# Substitutions in a minibinder against N-alpha-acetyltransferase 20

Target, N-alpha-acetyltransferase 20: MTSLRAFTCDDLFCFNNINLDPLTETYGIPFYLQYLAHWPEYFIVAEAPGGELMGYIMGKAEGSVAREEWHGHVTALSVAPEFRRLGLAAKLMELLEEISERKGGFFVDLFVRVSNQVAVNMYKQLGYSVYRTVLEYYSASNGEPDEDAYDMRKALSRDTEKKSIIPLPHPVRPEDIE

Starting binder: QETRIEKARQFFKDYNKEQAQRLIEFLEELKAEIEAEKDERFSDDVRELIALMLQELQERLKELEQ

Predicted complex (target, then binder):
């Protein structure tokens, strides 16, 4: 039976195992530690009965309250291939959305590679829609081309008129996101 | 128990001098940021982890200088 729990400090040292999907961005310890330090409530692990880490979600709350831009952000979502088809990604996303609701957010957003149609379709099934395209958001290394991202959003209950998800007509550059 | 210390030592055993120094600098900056914010949301467990990692990285640096 899968359990969902807070990511703990001890889990940090298991990160070679937690980077389970070669299609998911790999991050260094400083990156994960910043999230554990600043947004521990947004760092949730799915754990198998034997203690094996099956997946995780990591996020934050950010944005201007005054401009109705306060929101939850999904920074990373990873589920090991052998544990897929259990609805685990949906459960992790739902938990982050509940946390964002409690914090008074207007929406939840995320960035995803435009080429990752499996993930794009999954997020659409979860109620997310493309808000804008961000040009060359994902930097390539070693001669690979840069890749665009979709900025996808889902409105939360505080956004009663669903203004936060009205799509923008033109792509933007990464330096213009604020 | 000693499990956390053993895990940290195993994790850092392949770090070279440059990697250890860079992570020490990061951890000291993060520690200062956490203390400057004075926000009760920061877990004591995170503070203890940072201290543990700094200690183990400094021991690793001593090993590399021999």
């Amino acid at each position: 039976m899968t359990s969902l729990r807070a990511f703990t400090c001890d889990d940090l040292f298991c990160f070679n195992n937690i980077n389970l999907d070669p299609l998911t961005e790999t991050y260094g310890i400083p990156f994960y530690l910043q999230y554990l330090a600043h947004w521990p409530e947004y760092f949730i692990v799915a754990e198998a009965p034997g203690g094996e880490l099956m997946g995780y979600i990591m996020g934050k709350a950010e944005g201007s309250v005054a401009r109705e831009e306060w929101h939850g952000h999904v920074t990373a979502l990873s589920v090991a291939p052998e544990f897929r088809r259990l609805g685990l990604a949906a459960k992790l996303m739902e938990l982050l959305e509940e946390i964002s609701e409690r914090k008074g957010g207007f929406f939840v957003d995320l960035f995803v590679r435009v080429s990752n149609q499996v993930a794009v379709n999954m997020y659409k099934q979860l109620g997310y829609s493309v808000y804008r395209t961000v040009l060359e958001y994902y930097s390539a290394s070693n001669g690979e081309p840069d890749e665009d991202a979709y900025d996808m959003r889902k409105a939360l209950s505080r956004d009663t008129e669903k203004k936060s998800i009205i799509p923008l007509p033109h792509p933007v550059r990464p330096e213009d996101i604020e | 128990q000693e499990t956390r210390i053993e895990k940290a030592r195993q994790f850092f055993k392949d770090y070279n001098k440059e990697q250890a120094q860079r992570l020490i600098e990061f951890l000291e900056e993060l520690k200062a940021e956490i203390e400057a914010e004075k926000d009760e949301r920061f877990s004591d467990d995170v503070r203890e982890l940072i201290a543990l990692m700094l200690q183990e990285l400094q021991e690793r640096l001593k090993e590399l200088e021999q």

All structures and binding outcomes described here are computed rather than measured.

## 1. R4N/L30V/M53W

Applied to the starting binder, R4N/L30V/M53W gives a large predicted loss. Originally, binder R4 forms a salt bridge with target D10, L30 meets target L33, and M53 lies against target F13 and I29. The variant cannot be placed reliably, so a lost charge pair and crowding by tryptophan are only possible explanations. The starting binder remains the current lead.

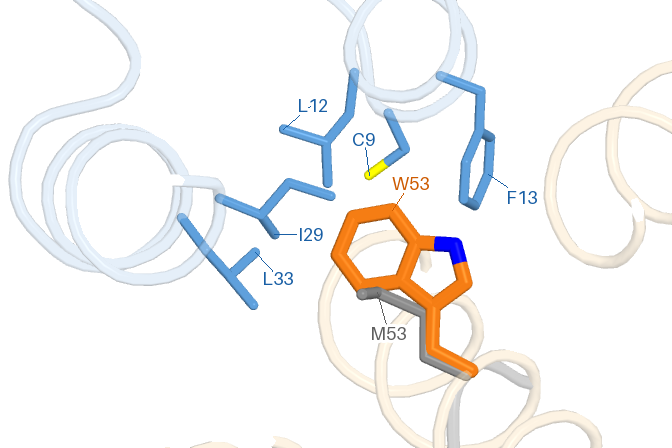
M53W overlaid on the earlier pose near target F13, I29 and L33, with the old side chain gray, the new one orange and target residues blue. Dashes in these pictures mark polar contacts in a single prediction; some don't hold up in repeat predictions, and the text doesn't count them.

## 2. F11Y/F42H/S43I/L49F

F11Y/F42H/S43I/L49F brings a predicted gain and becomes the current lead. Binder F49 keeps leucine's contacts with target C9 and F13 and also reaches L12 and L33, suggesting that a ring fills this hydrophobic patch better. Binder Y11 adds a hydrogen bond to target N16, I43 picks up target A37, and H42 trades target A37 and H38 for P40, while binder D45 slips off target C9. No substitution can be credited alone.

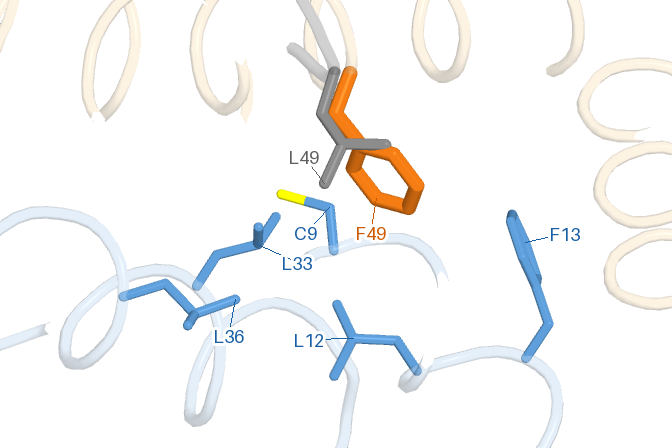
L49F among target C9, L12, F13, L33 and L36.

## 3. K7Y/F26V/F49N

A large predicted loss follows from K7Y/F26V/F49N. In the current lead, K7 rests on target F13, F26 on target P30, and F49 in the hydrophobic patch. No dependable pose emerges, but a small polar asparagine would plausibly suit that patch poorly.

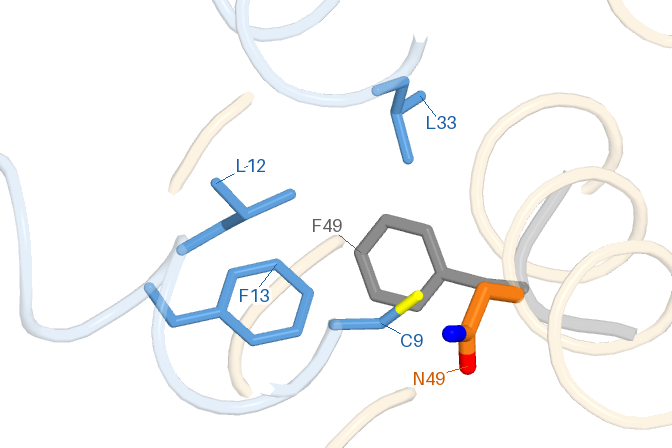
F49N overlaid on the earlier pose beside target C9, L12, F13 and L33.

## 4. A8E/L23N/L30A/F49L

With A8E/L23N/L30A/F49L, the predicted loss is large. The design puts a charge where binder A8 meets target F13, makes a contact with target P30 polar, and shrinks side chains that cover target L33. Poorer hydrophobic burial is a reasonable inference, although the bound arrangement is uncertain.

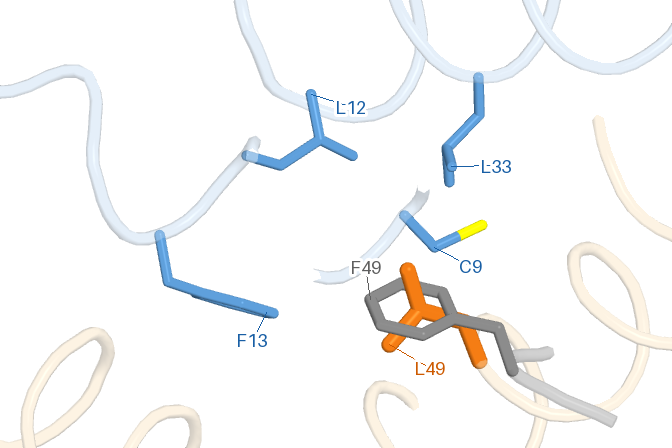
F49L beside target C9, L12, F13 and L33.

## 5. R4P/K7H/F49Y

R4P/K7H/F49Y leaves predicted binding essentially unchanged, and the current lead stands. Proline gives up the salt bridge to target D10, but binder H7 and Y49 each hydrogen-bond to that aspartate. The tyrosine keeps target C9 and F13 while leaving L12 and L33, and binder M53 now reaches target L33. The new interactions may offset those surrendered.

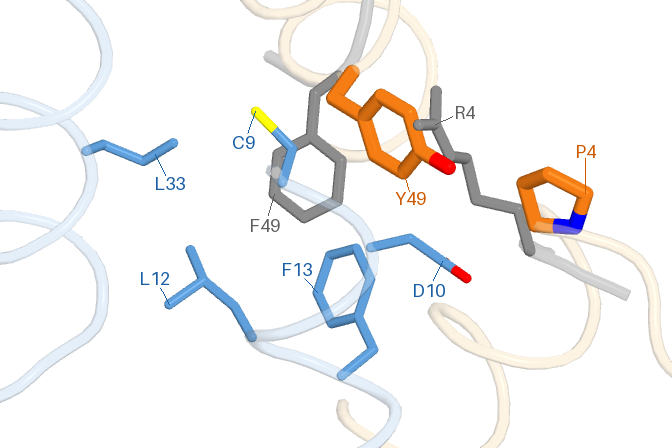
F49Y and R4P with target C9, D10, L12, F13 and L33.

## 6. R4H/Y11F/D45R/F49L

The design R4H/Y11F/D45R/F49L shows a predicted loss. Binder H4 holds target D10 by a hydrogen bond in place of the salt bridge, F11 lacks the hydroxyl that bonded to target N16, and L49 falls short of target L12 and L33. Any of these could contribute. Binder position 45 only grazes target C9, whichever charge it carries.

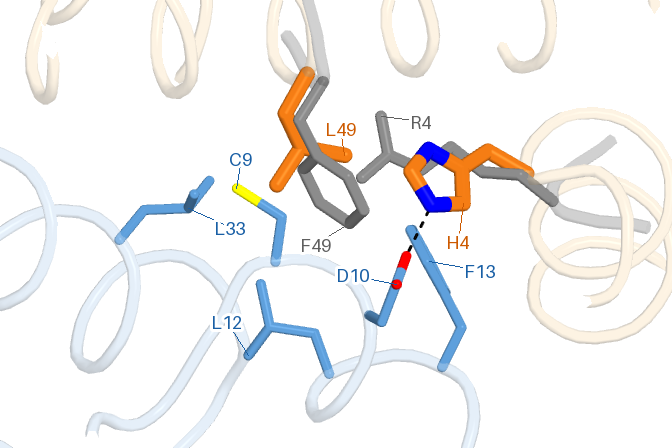
F49L and R4H with target C9, D10, L12, F13 and L33.

## 7. L27F/E37D/D45N

L27F/E37D/D45N results in a predicted loss. The original binder residues are peripheral, just brushing target L33, H38 and C9, respectively. The variant has no trustworthy pose, and these faint contacts do not explain the result.

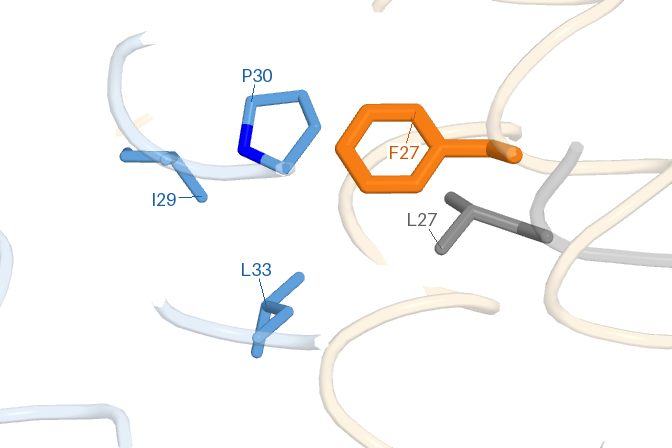
L27F near target I29, P30 and L33.

## 8. Y11D/M53Q

For Y11D/M53Q, the outcome is a large predicted loss. Both original binder residues lie against target I29, and the tyrosine also engages target F13 and N16. The new complex cannot be modelled with confidence, but charged and polar replacements are probably poor partners for this mostly nonpolar surface.

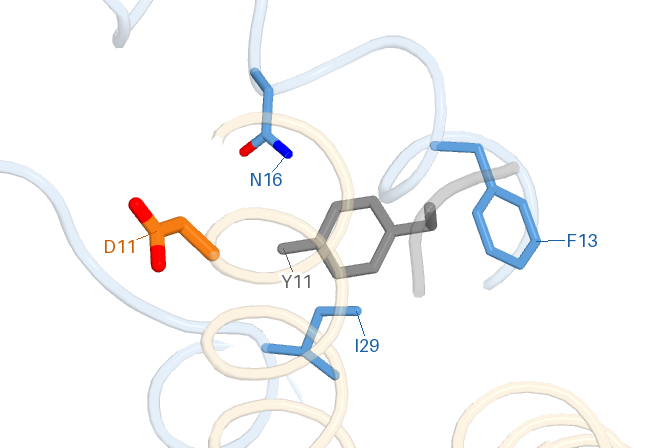
Y11D overlaid on the earlier pose near target F13, N16 and I29.

## 9. Y11L/D45N/V46A/F49V

Y11L/D45N/V46A/F49V produces a large predicted loss. It removes the binder's aromatic rings from around target F13 and trims the valine that sits on target L36 and A37. The smaller side chains may leave the interface underfilled, though there is no reliable pose to confirm this.

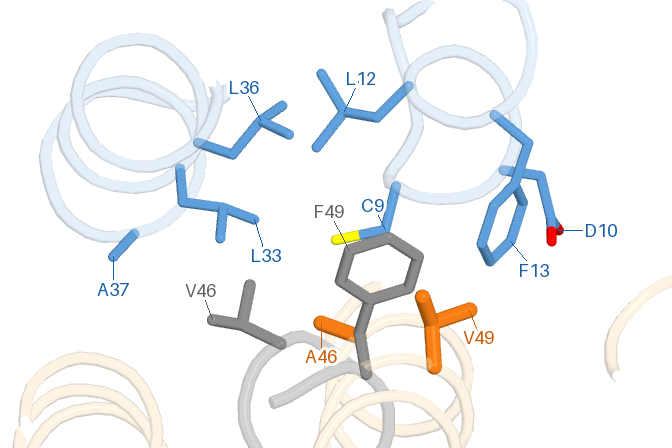
F49V and V46A with target C9, L12, F13, L33, L36 and A37.

## 10. I34L/V46I

A predicted gain accompanies I34L/V46I, and both substitutions pass into the current lead. Binder I46, one carbon larger than valine, retains target L36 and A37 and extends to C9. Binder L23 also gains target I29, while position 34 still only skims target A37. The contacts point to better filling at binder position 46, but that substitution is not tested alone.

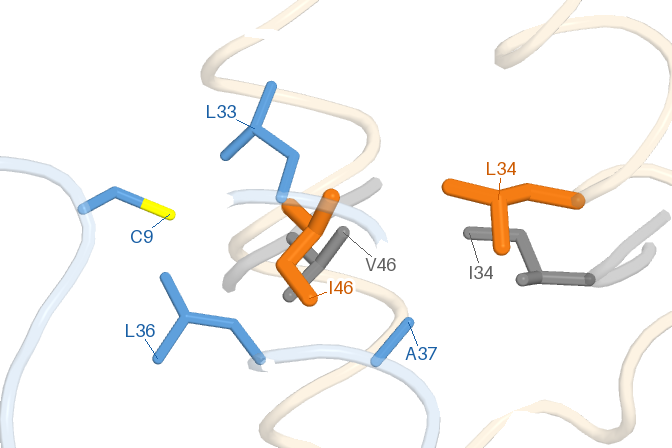
V46I and I34L with target C9, L33, L36 and A37.

## 11. Y11F/E37V/H42Y

Y11F/E37V/H42Y leads to a predicted loss. In the current lead, H42 now hydrogen-bonds to the backbone of target A37; tyrosine preserves the packing on target A37 and P40 but not that bond, which may be part of the cost. Binder Y11 no longer bonds to target N16 in the lead, and phenylalanine there adds target L20. Binder V37 makes no lasting contact, and L23 loses target I29.

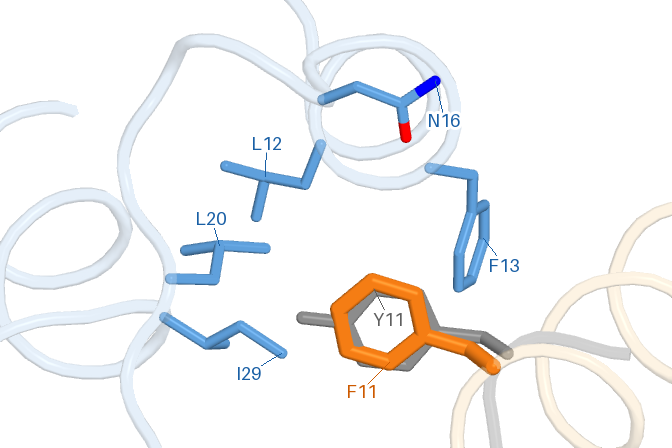
Y11F among target F13, N16, L20 and I29.

## 12. A8I/D14N/F26Q

A8I/D14N/F26Q yields a large predicted gain and takes over as the current lead. Binder I8 offers target F13 more nonpolar surface than alanine, Q26 stays against target P30, and N14, in a loop, has no stable contact. Elsewhere, binder L30 gains target P30 and E33 hydrogen-bonds to target Q34, while binder L23 releases target I29. Fuller cover of target F13 or a resettling of the binder's second helix could be responsible; the effects cannot be separated.

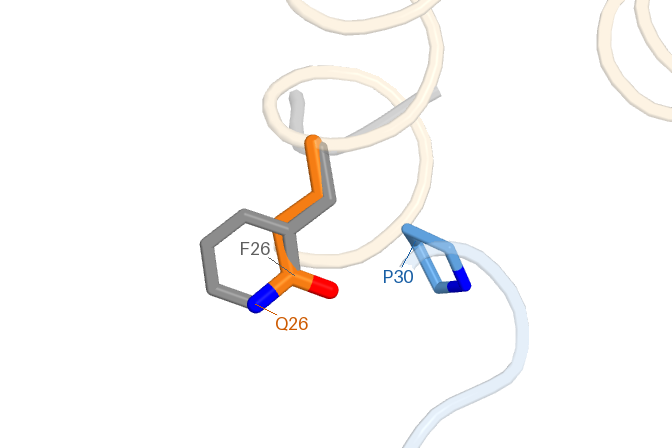
F26Q beside target P30.

## 13. L23T/F49L

Predicted binding holds about level with L23T/F49L, which is not carried forward. Binder T23 still meets target P30, whereas L49 loses target L12, and the recently gained contacts of binder L30 and E33 disappear. Compensation may come from binder L27, D45 and M53, which settle onto target P30, C9 and F13, respectively.

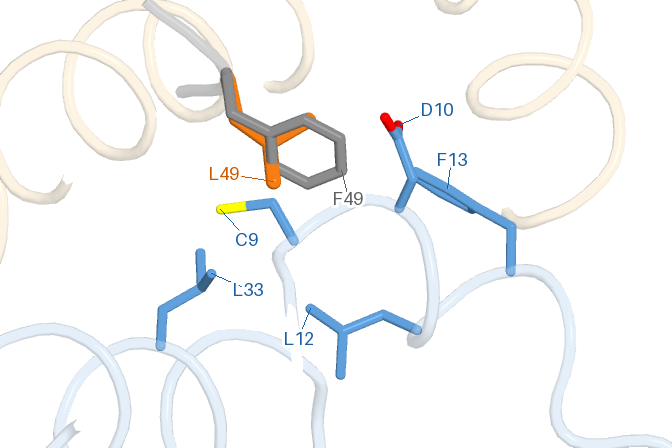
F49L with target C9, D10, L12, F13 and L33.

## 14. E37R/F49L/Q55K

E37R/F49L/Q55K registers a predicted loss. Binder R37 gains a hydrogen bond to the backbone of target A37, and K55 has no consistent partner. Binder L49, however, gives up target L12 and L33, and binder L30 leaves target P30. The thinner packing seems to outweigh the new bond.

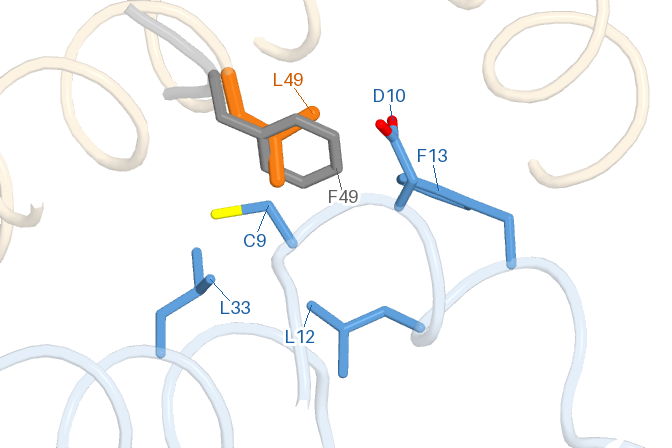
F49L near target C9, L12, F13 and L33.

## 15. K7H/F49L

The pair K7H/F49L incurs a predicted loss. Binder H7 lies on target F13 as lysine did, while L49 again misses target L12. This fits a preference for phenylalanine, although the histidine may contribute and design 13 shows that leucine can be accommodated.

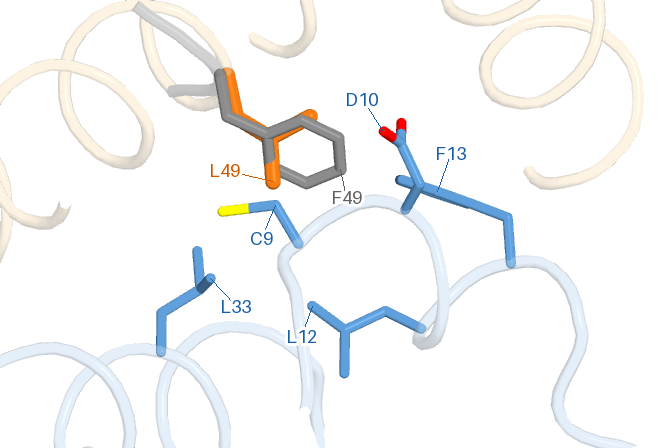
F49L alongside target C9, L12, F13 and L33.

## 16. L30Y/E33A/L34F/E37A

From L30Y/E33A/L34F/E37A comes a large predicted loss. Binder Y30 hydrogen-bonds to the backbone of target L33 and Q34, and binder F34 reaches target A37. Yet the tyrosine abandons target P30, binder A33 cannot keep glutamate's bond to target Q34, and binder I46 loses target L33. The bulkier rings may disturb a fit that their new contacts cannot restore.

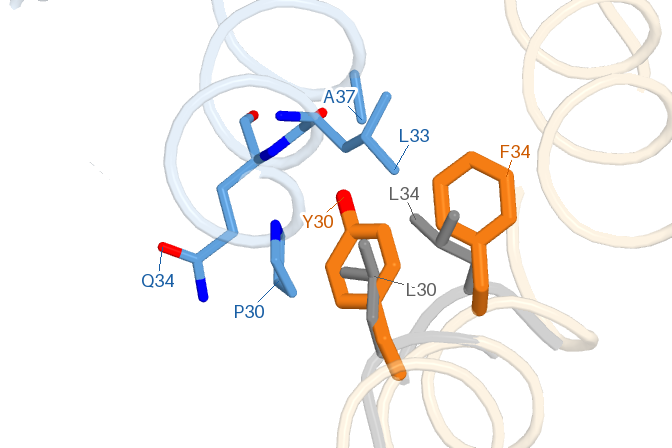
L30Y and L34F with target P30, L33, Q34 and A37.

## 17. E33F/I46L/F49M/I50L

E33F/I46L/F49M/I50L causes a large predicted loss. Binder F33 exchanges the hydrogen bond to target Q34 for packing against target H38. Binder positions 46, 49 and 50 all lose target L33, K7 leaves target F13, and L30 leaves target P30 and Q34. Because the third-helix replacements remain hydrophobic, side-chain shape appears to matter as well as polarity.

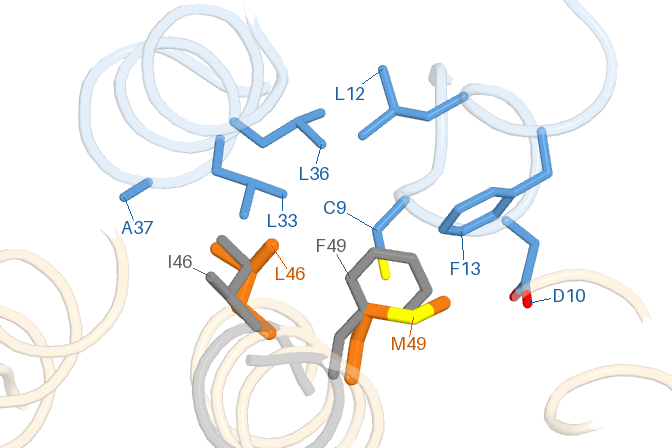
F49M and I46L with target C9, D10, F13, L33, L36 and A37.

## What the target asks of a binder

Design 12 is the best overall, with a large predicted gain over the start. It carries A8I/F11Y/D14N/F26Q/I34L/F42H/S43I/V46I/L49F.

Final sequence: QETRIEKIRQYFKNYNKEQAQRLIEQLEELKAELEAEKDERHIDDIREFIALMLQELQERLKELEQ

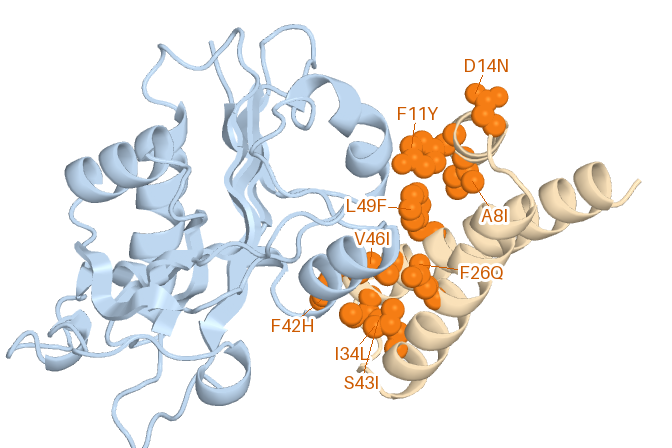
The whole final complex, with the target pale blue, the binder pale orange and side chains that differ from the start as orange spheres.

In this confidently modelled interface, the predictions favor a closely fitted hydrophobic center. Binder F49 spans target C9, L12, F13 and L33, while isoleucines at binder positions 43, 46 and 50 together cover target L33, L36 and A37. Binder K7 and I8 lie on target F13, and the large side chains of binder Y11 and M53 cover target I29. Leucine suits binder position 30, against target P30, L33 and Q34.

The rim accepts more polar chemistry. Binder positions 23 and 26, on target P30, tolerate threonine and glutamine, respectively. The favored design also pairs binder R4 with target D10, binder E33 with target Q34, and binder H42 with the backbone of target A37, although hydrogen bonds appear able to replace the salt bridge.

The predictions generally disfavor small or strongly polar side chains at binder positions 11, 49 and 53, and combinations that strip packing from target L33 or remove the bond to target Q34. Because every design changes several residues at once, these preferences for individual positions remain inferences.